Designing a minibinder against a PadR family regulator

The surface covered by the binder was made of two helices, a pair of strands and nearby loops, with exposed tyrosines among several arginines. It belonged to a PadR family transcriptional regulator from Microtetraspora, and the sequence used may be one domain of that protein. All structures and effects on binding described here were computed, not measured.

Target sequence: MWEPKNLLSPCLLLLLGERPDHGYELVRRLRPLGIVDGDTSTVYRTLRSLERHGCLCSDWAPSGTGPARRVYRITAKGQAELLSWLGTLEETRRRLDYYMRRLAPLIENRRSHPDGV

Starting binder, 84 residues: MKYKDLSKEEQEELFSQYKVIFEEEWPDDVTKEEYKAGTKEMKQDVENDDFFTDEQKKIRKEVIKIAMKHRYKKQQKAKKAKKQ

Predicted starting complex, target first:
Amino acid sequence: MWEPKNLLSPCLLLLLGERPDHGYELVRRLRPLGIVDGDTSTVYRTLRSLERHGCLCSDWAPSGTGPARRVYRITAKGQAELLSWLGTLEETRRRLDYYMRRLAPLIENRRSHPDGV
Amino acid sequence: MKYKDLSKEEQEELFSQYKVIFEEEWPDDVTKEEYKAGTKEMKQDVENDDFFTDEQKKIRKEVIKIAMKHRYKKQQKAKKAKKQ
């Protein structure tokens, strides 16, 4: 089974490749990707790590009457890393598709013949 | 259910969550008006988030208030220490 934390870096690069954002909104945007709220500290540590490695940068963006908020942006290095992940994820998807094609008959046989071996 | 009714572990986890968010999201030097507006904004974000149940929203808005107050107090103490 996939652990969502193992995909946190590529997911953050993906979301920031779509648009810059602040960390709280990234936590929310991660949920449809299977990364649940409750790992907030891990998300911020990963953002800082990606920034430290040059894949992200951040700046203070003005807000209406609230304080300026830190906004993360993907860098050229981060875009290259994201594109590298495209190949890795496409290969993983092919392997999962193959696995699912082989699994489906086994599940279908169990539903049709519950006592089958 | 209220924040105080949670286990100590649950209380600390939620507080720590929002503490990290505010430490990472906000500069160290915000005005009182910015602090109040930011607290209101964060509470509204929770209220609008369909991920949470109504009870979870109530608890999280409570935690936001507590964590923001703690954050602002630390900021004011640090400003005082630098000025002295």

The binder's first helix lay against target Y24, T40 and Y44. The following loop and second helix met the target loop around P67, and a later loop reached target R28 and R31. Each step made one replacement in the binder and was compared with the current lead, initially the starting design.

The first step, D45A, replaced an aspartate in the second helix that rested against target Y24. It was predicted to improve binding, and the variant became the current lead. Alanine only grazed Y24, while binder E25 gained contact with that ring, binder W26 reached target R69, and binder E41 formed a hydrogen bond to the backbone of target G66. Removing a charge with no salt bridge partner may have let the surfaces settle together.

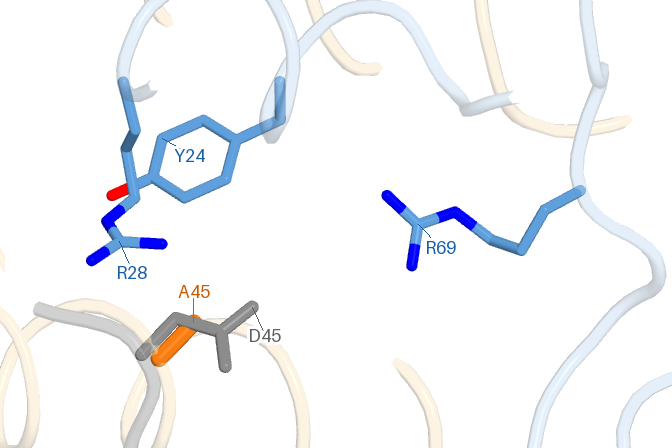
D45A with target Y24, R28 and R69, showing the old side chain in gray, the new one in orange and target residues in blue. These views use one predicted model apiece and draw its polar contacts as dashes; the text follows the consensus of the predictions, so the two can differ.

E25K reversed a charge at the end of the first helix. The glutamate had formed hydrogen bonds to target Y44 and the backbone of G23 and Y24, a salt bridge to R69, and a backbone link to R70. The replacement was expected to reduce affinity greatly. Lysine kept no stable contact and the binder adopted a different pose, probably because an amine cannot accept the hydrogen bonds that a carboxylate can.

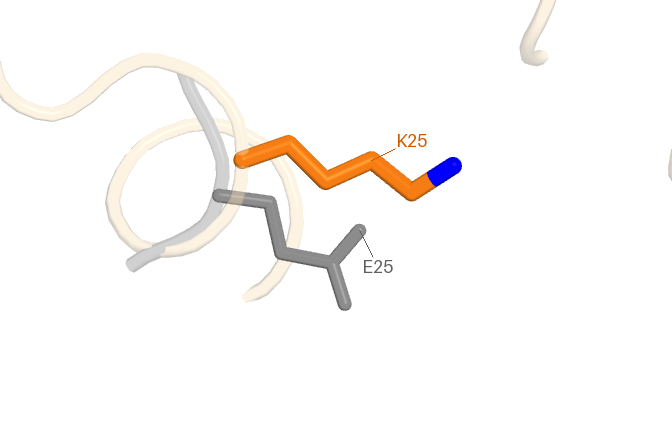
E25K, with the old binder laid onto the new pose and no target residue near enough to be drawn.

W26D changed the loop tryptophan that lay against target P67 and R69. Binding was predicted to be severely impaired. Aspartate made a salt bridge to R69 but lost the packing, suggesting that an exposed charge pair was a poor trade for a broad ring.

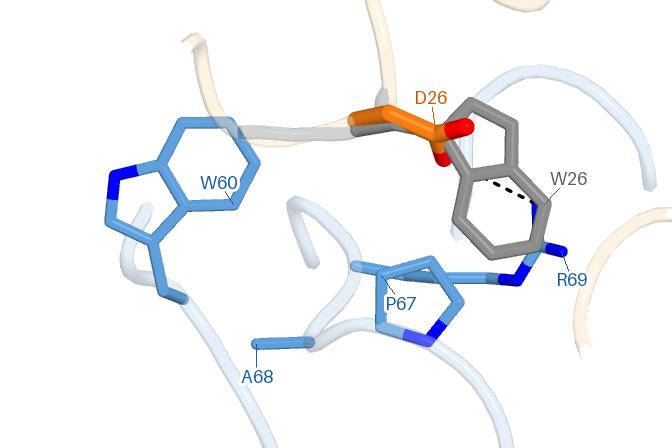
W26D beside target W60, P67, A68 and R69.

In the second helix, E41L removed a glutamate that was hydrogen bonded to target S63, T65 and the backbone of G66. This was predicted to be very harmful. No reliable pose emerged, so new contacts could not be read, but leucine has no side-chain atoms able to make those bonds.

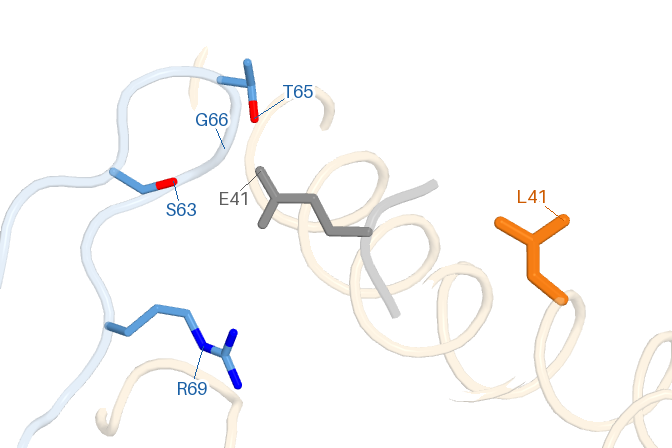
E41L laid onto the earlier design's pose, with target S63, T65, G66 and R69.

E24D shortened a first-helix glutamate that touched target Y44, formed a salt bridge with R48 and bonded through its backbone to R70. Predicted affinity stayed about the same, and the current lead was retained. Aspartate kept the Y44 and backbone contacts, exchanged R48 for a salt bridge to R70, and added a hydrogen bond to target Y72. The R48 pairing appeared dispensable.

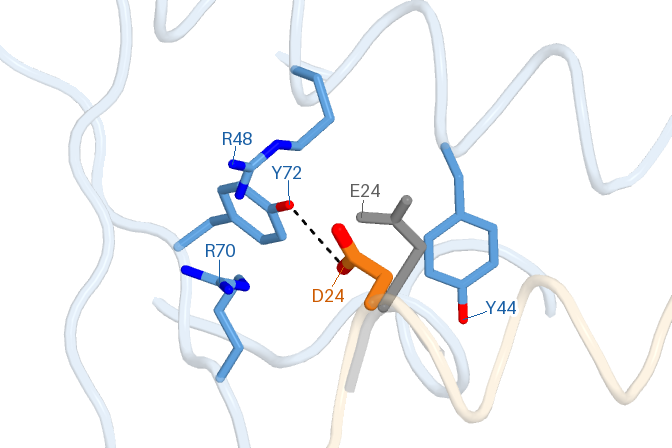
E24D among target Y44, R48, R70 and Y72.

W26F put a smaller ring in place of the tryptophan on target P67 and R69. It was predicted to be harmless, though with no gain to carry forward. Phenylalanine covered both residues, so one aromatic ring seemed sufficient.

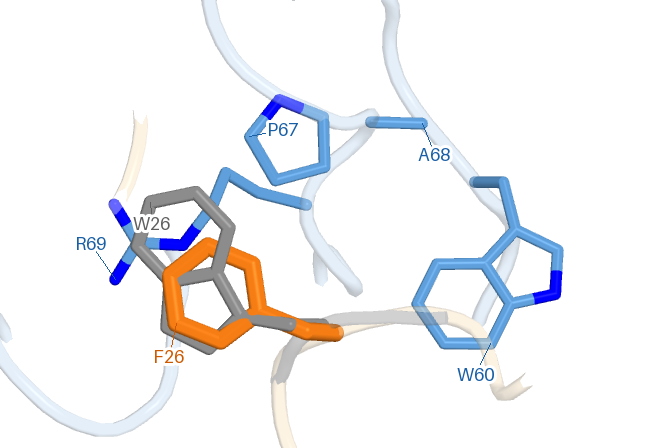
W26F with target W60, P67, A68 and R69.

I21V trimmed a first-helix isoleucine that contacted target Y24, T40 and Y44. Little change in affinity was expected, and isoleucine stayed. Valine lost T40 but kept both tyrosines, while binder Y18 gained packing and a hydrogen bond with target Y24, perhaps making up the difference.

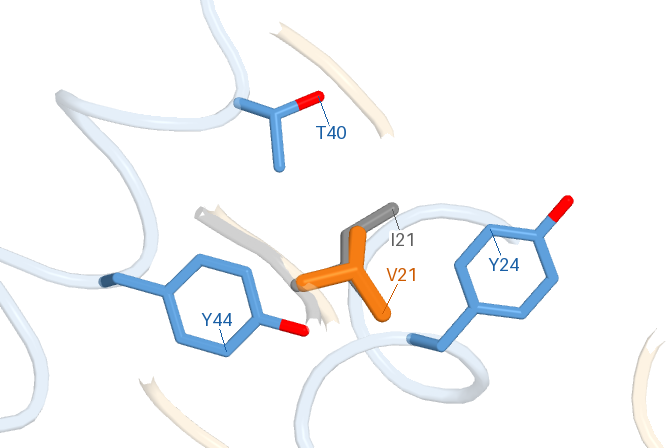
I21V facing target Y24, T40 and Y44.

F52A removed a loop phenylalanine that only brushed target Y24 and R31. The change was predicted to impair binding greatly. Alanine made no lasting contact, and binder D49 lost its salt bridge to target R28. The ring's own light contacts hardly explained so large an effect; it may have supported the loop that positioned D49.

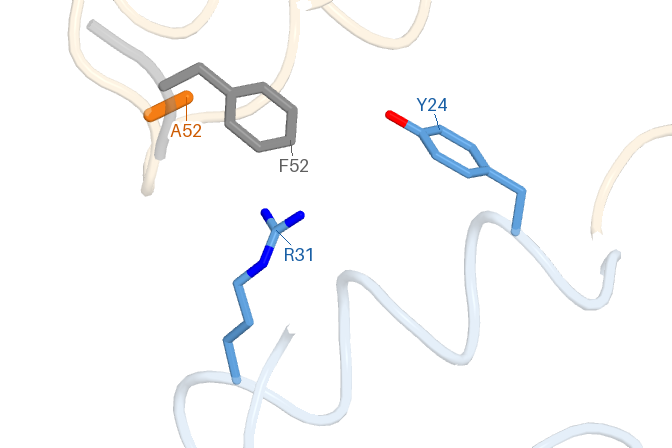
F52A near target Y24 and R31.

E34Y replaced a second-helix glutamate lying against target G66 and P67. Affinity was expected to fall. Tyrosine kept P67 and bonded to the backbone of target A68, and binder E41 paired with target R69. However, binder V30, A37 and E41 lost their contacts with target P67, T65 and G66, respectively. The bulky ring probably disturbed the fit along this loop.

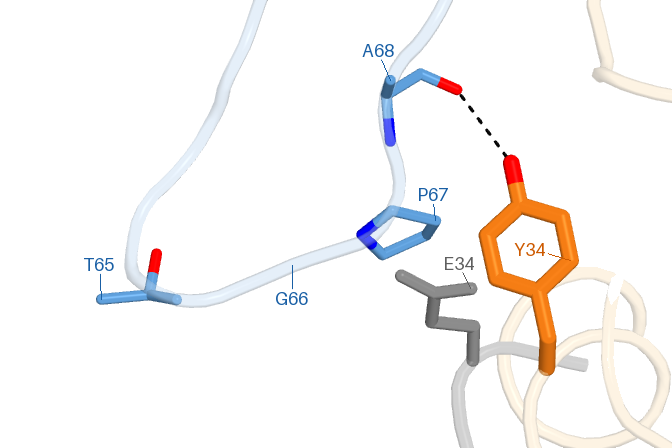
E34Y alongside target T65, G66, P67 and A68.

A45H enlarged the alanine that grazed target Y24. It was predicted to be harmful. Histidine packed against the tyrosine, but binder E41 lost its bond to target G66. Since alanine had fared better than both aspartate and histidine, this spot seemed to suit a small side chain.

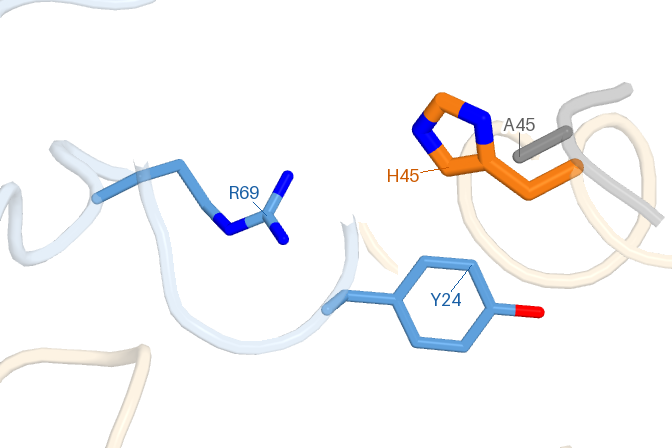
A45H with target Y24 and R69.

D49A took away the loop aspartate that formed salt bridges with target R28 and R31. A large loss of affinity was predicted. Alanine held no persistent contact, and binder E41 lost its bond to target G66. Binder F51 gained contact with R28, but this apparently could not replace a carboxylate engaging two arginines.

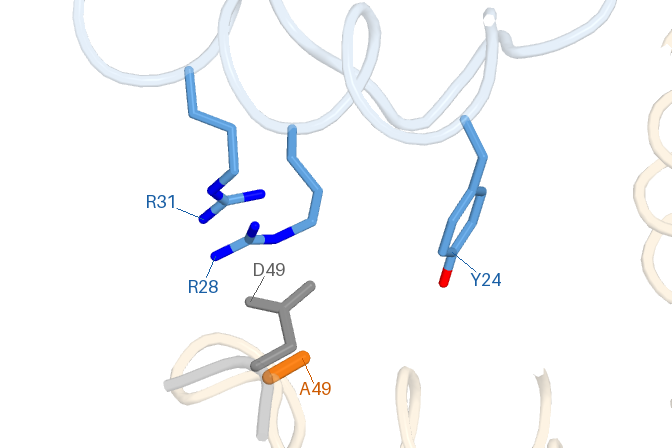
D49A near target Y24, R28 and R31.

E24I put a hydrophobic residue in place of the glutamate contacting target Y44, R48 and R70. It was expected to reduce affinity sharply. The complex had no dependable pose, leaving the cause uncertain. A branched, nonpolar side chain may have suited neither the helix end nor the charged surroundings.

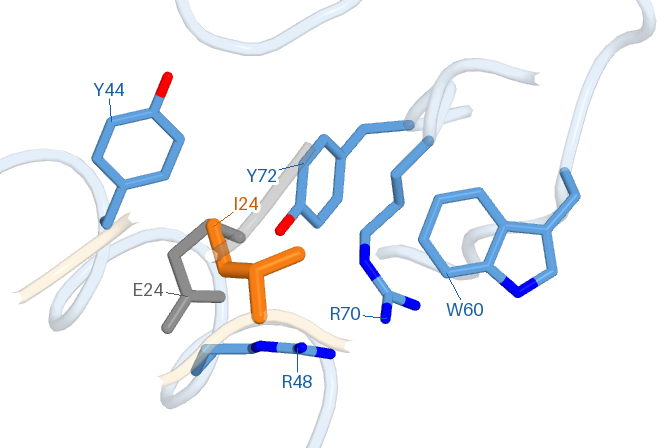
E24I laid onto the earlier design's pose, with target Y44, R48, W60, R70 and Y72.

E25D shortened the glutamate that bonded to target G23, Y24, Y44, R69 and R70 and touched H22. This was expected to enhance affinity, and it joined D45A in the current lead. Aspartate kept the hydrogen bonds to Y44 and to the backbone of G23, Y24 and R70. It gave up packing on H22 and Y24, along with the salt bridge to R69, which now paired with binder E41. The shorter, less flexible side chain may have held the same hydrogen bonds at a lower entropic cost.

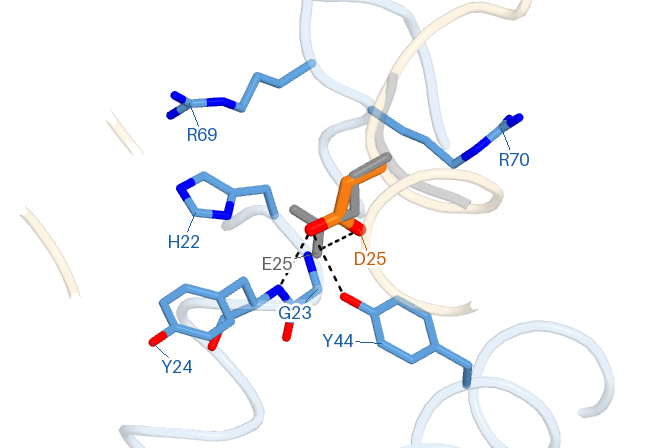
E25D among target H22, G23, Y24, Y44, R69 and R70.

E24N removed the charge from the residue touching target Y44, R48 and R70. The predicted effect was about neutral, so glutamate remained. Asparagine retained the Y44 packing and the backbone bond to R70 without any salt bridge. Taken with the aspartate and isoleucine variants, this suggested that polarity or shape mattered more here than charge.

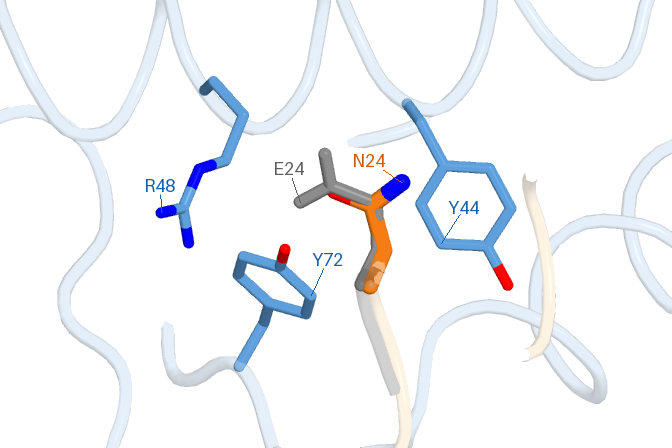
E24N with target Y44, R48 and Y72.

W26Y exchanged the tryptophan over target P67 and R69 for tyrosine. It was predicted to be harmless and was not adopted. Tyrosine preserved both contacts and added a hydrogen bond to R69 with no evident benefit, again pointing to the ring as the useful feature.

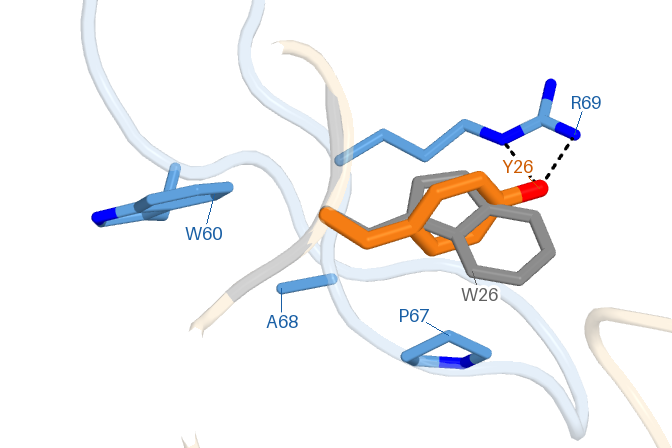
W26Y beside target W60, P67, A68 and R69.

D25Q substituted a longer, neutral amide for the aspartate bonded to target G23, Y24, Y44 and R70. It was predicted to impair binding. Glutamine kept the backbone link to R70, touched R69 and bonded to target H22, but lost the other three hydrogen bonds. Across all four residues seen here, a carboxylate appeared to fit the site best.

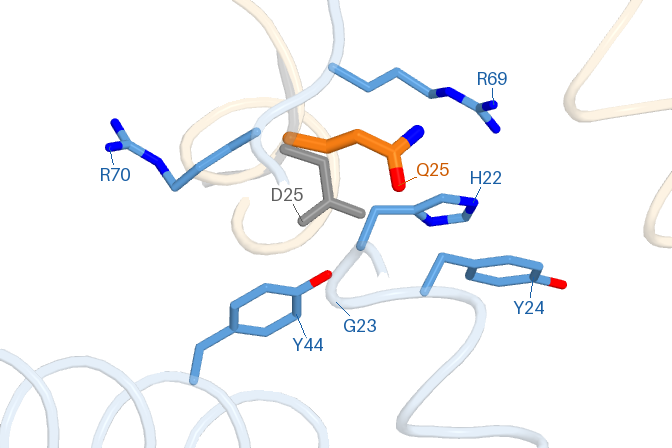
D25Q among target H22, G23, Y24, Y44, R69 and R70.

F51Y added a hydroxyl to the loop phenylalanine resting on target R31. Affinity was expected to remain much the same, and the current lead stood. Tyrosine made the same contact, and its hydroxyl apparently found no partner on the target.

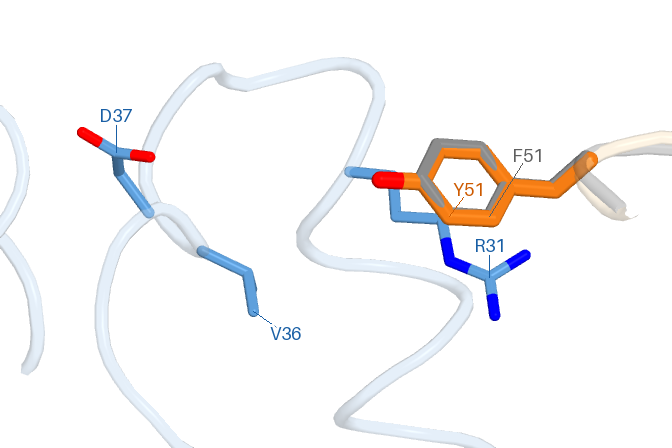
F51Y with target R31, V36 and D37.

The best design overall carried D45A and E25D. It was predicted to bind better than the starting design, with a confidently modelled interface.

Final binder: MKYKDLSKEEQEELFSQYKVIFEEDWPDDVTKEEYKAGTKEMKQAVENDDFFTDEQKKIRKEVIKIAMKHRYKKQQKAKKAKKQ

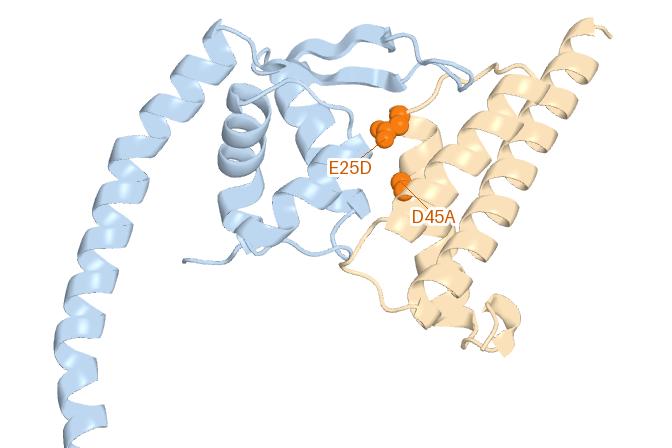
The final complex, with the target in pale blue, the binder in pale orange and side chains that differ from the start as orange spheres.

For this target, the predictions favored a carboxylate at binder position 25, preferably aspartate, to bond with target Y44 and the backbone of G23 and Y24. They also favored aspartate at binder position 49 for target R28 and R31, and glutamate at position 41 for R69 or the neighboring loop. Binder position 26 needed an aromatic ring over target P67 and R69, with tryptophan, phenylalanine and tyrosine about equal. Elsewhere on the binder, position 21 accepted isoleucine or valine, position 24 glutamate, aspartate or asparagine, and position 51 phenylalanine or tyrosine. Position 45 did best with alanine, and F52 was worth keeping despite its light contact.

The predictions argued against lysine or glutamine at binder position 25, aspartate at 26, nonpolar replacements at 24, 41 or 49, and bulky rings at 34 or 45. A new hydrogen bond or salt bridge was no assurance of better predicted binding, especially when it came at the cost of existing contacts.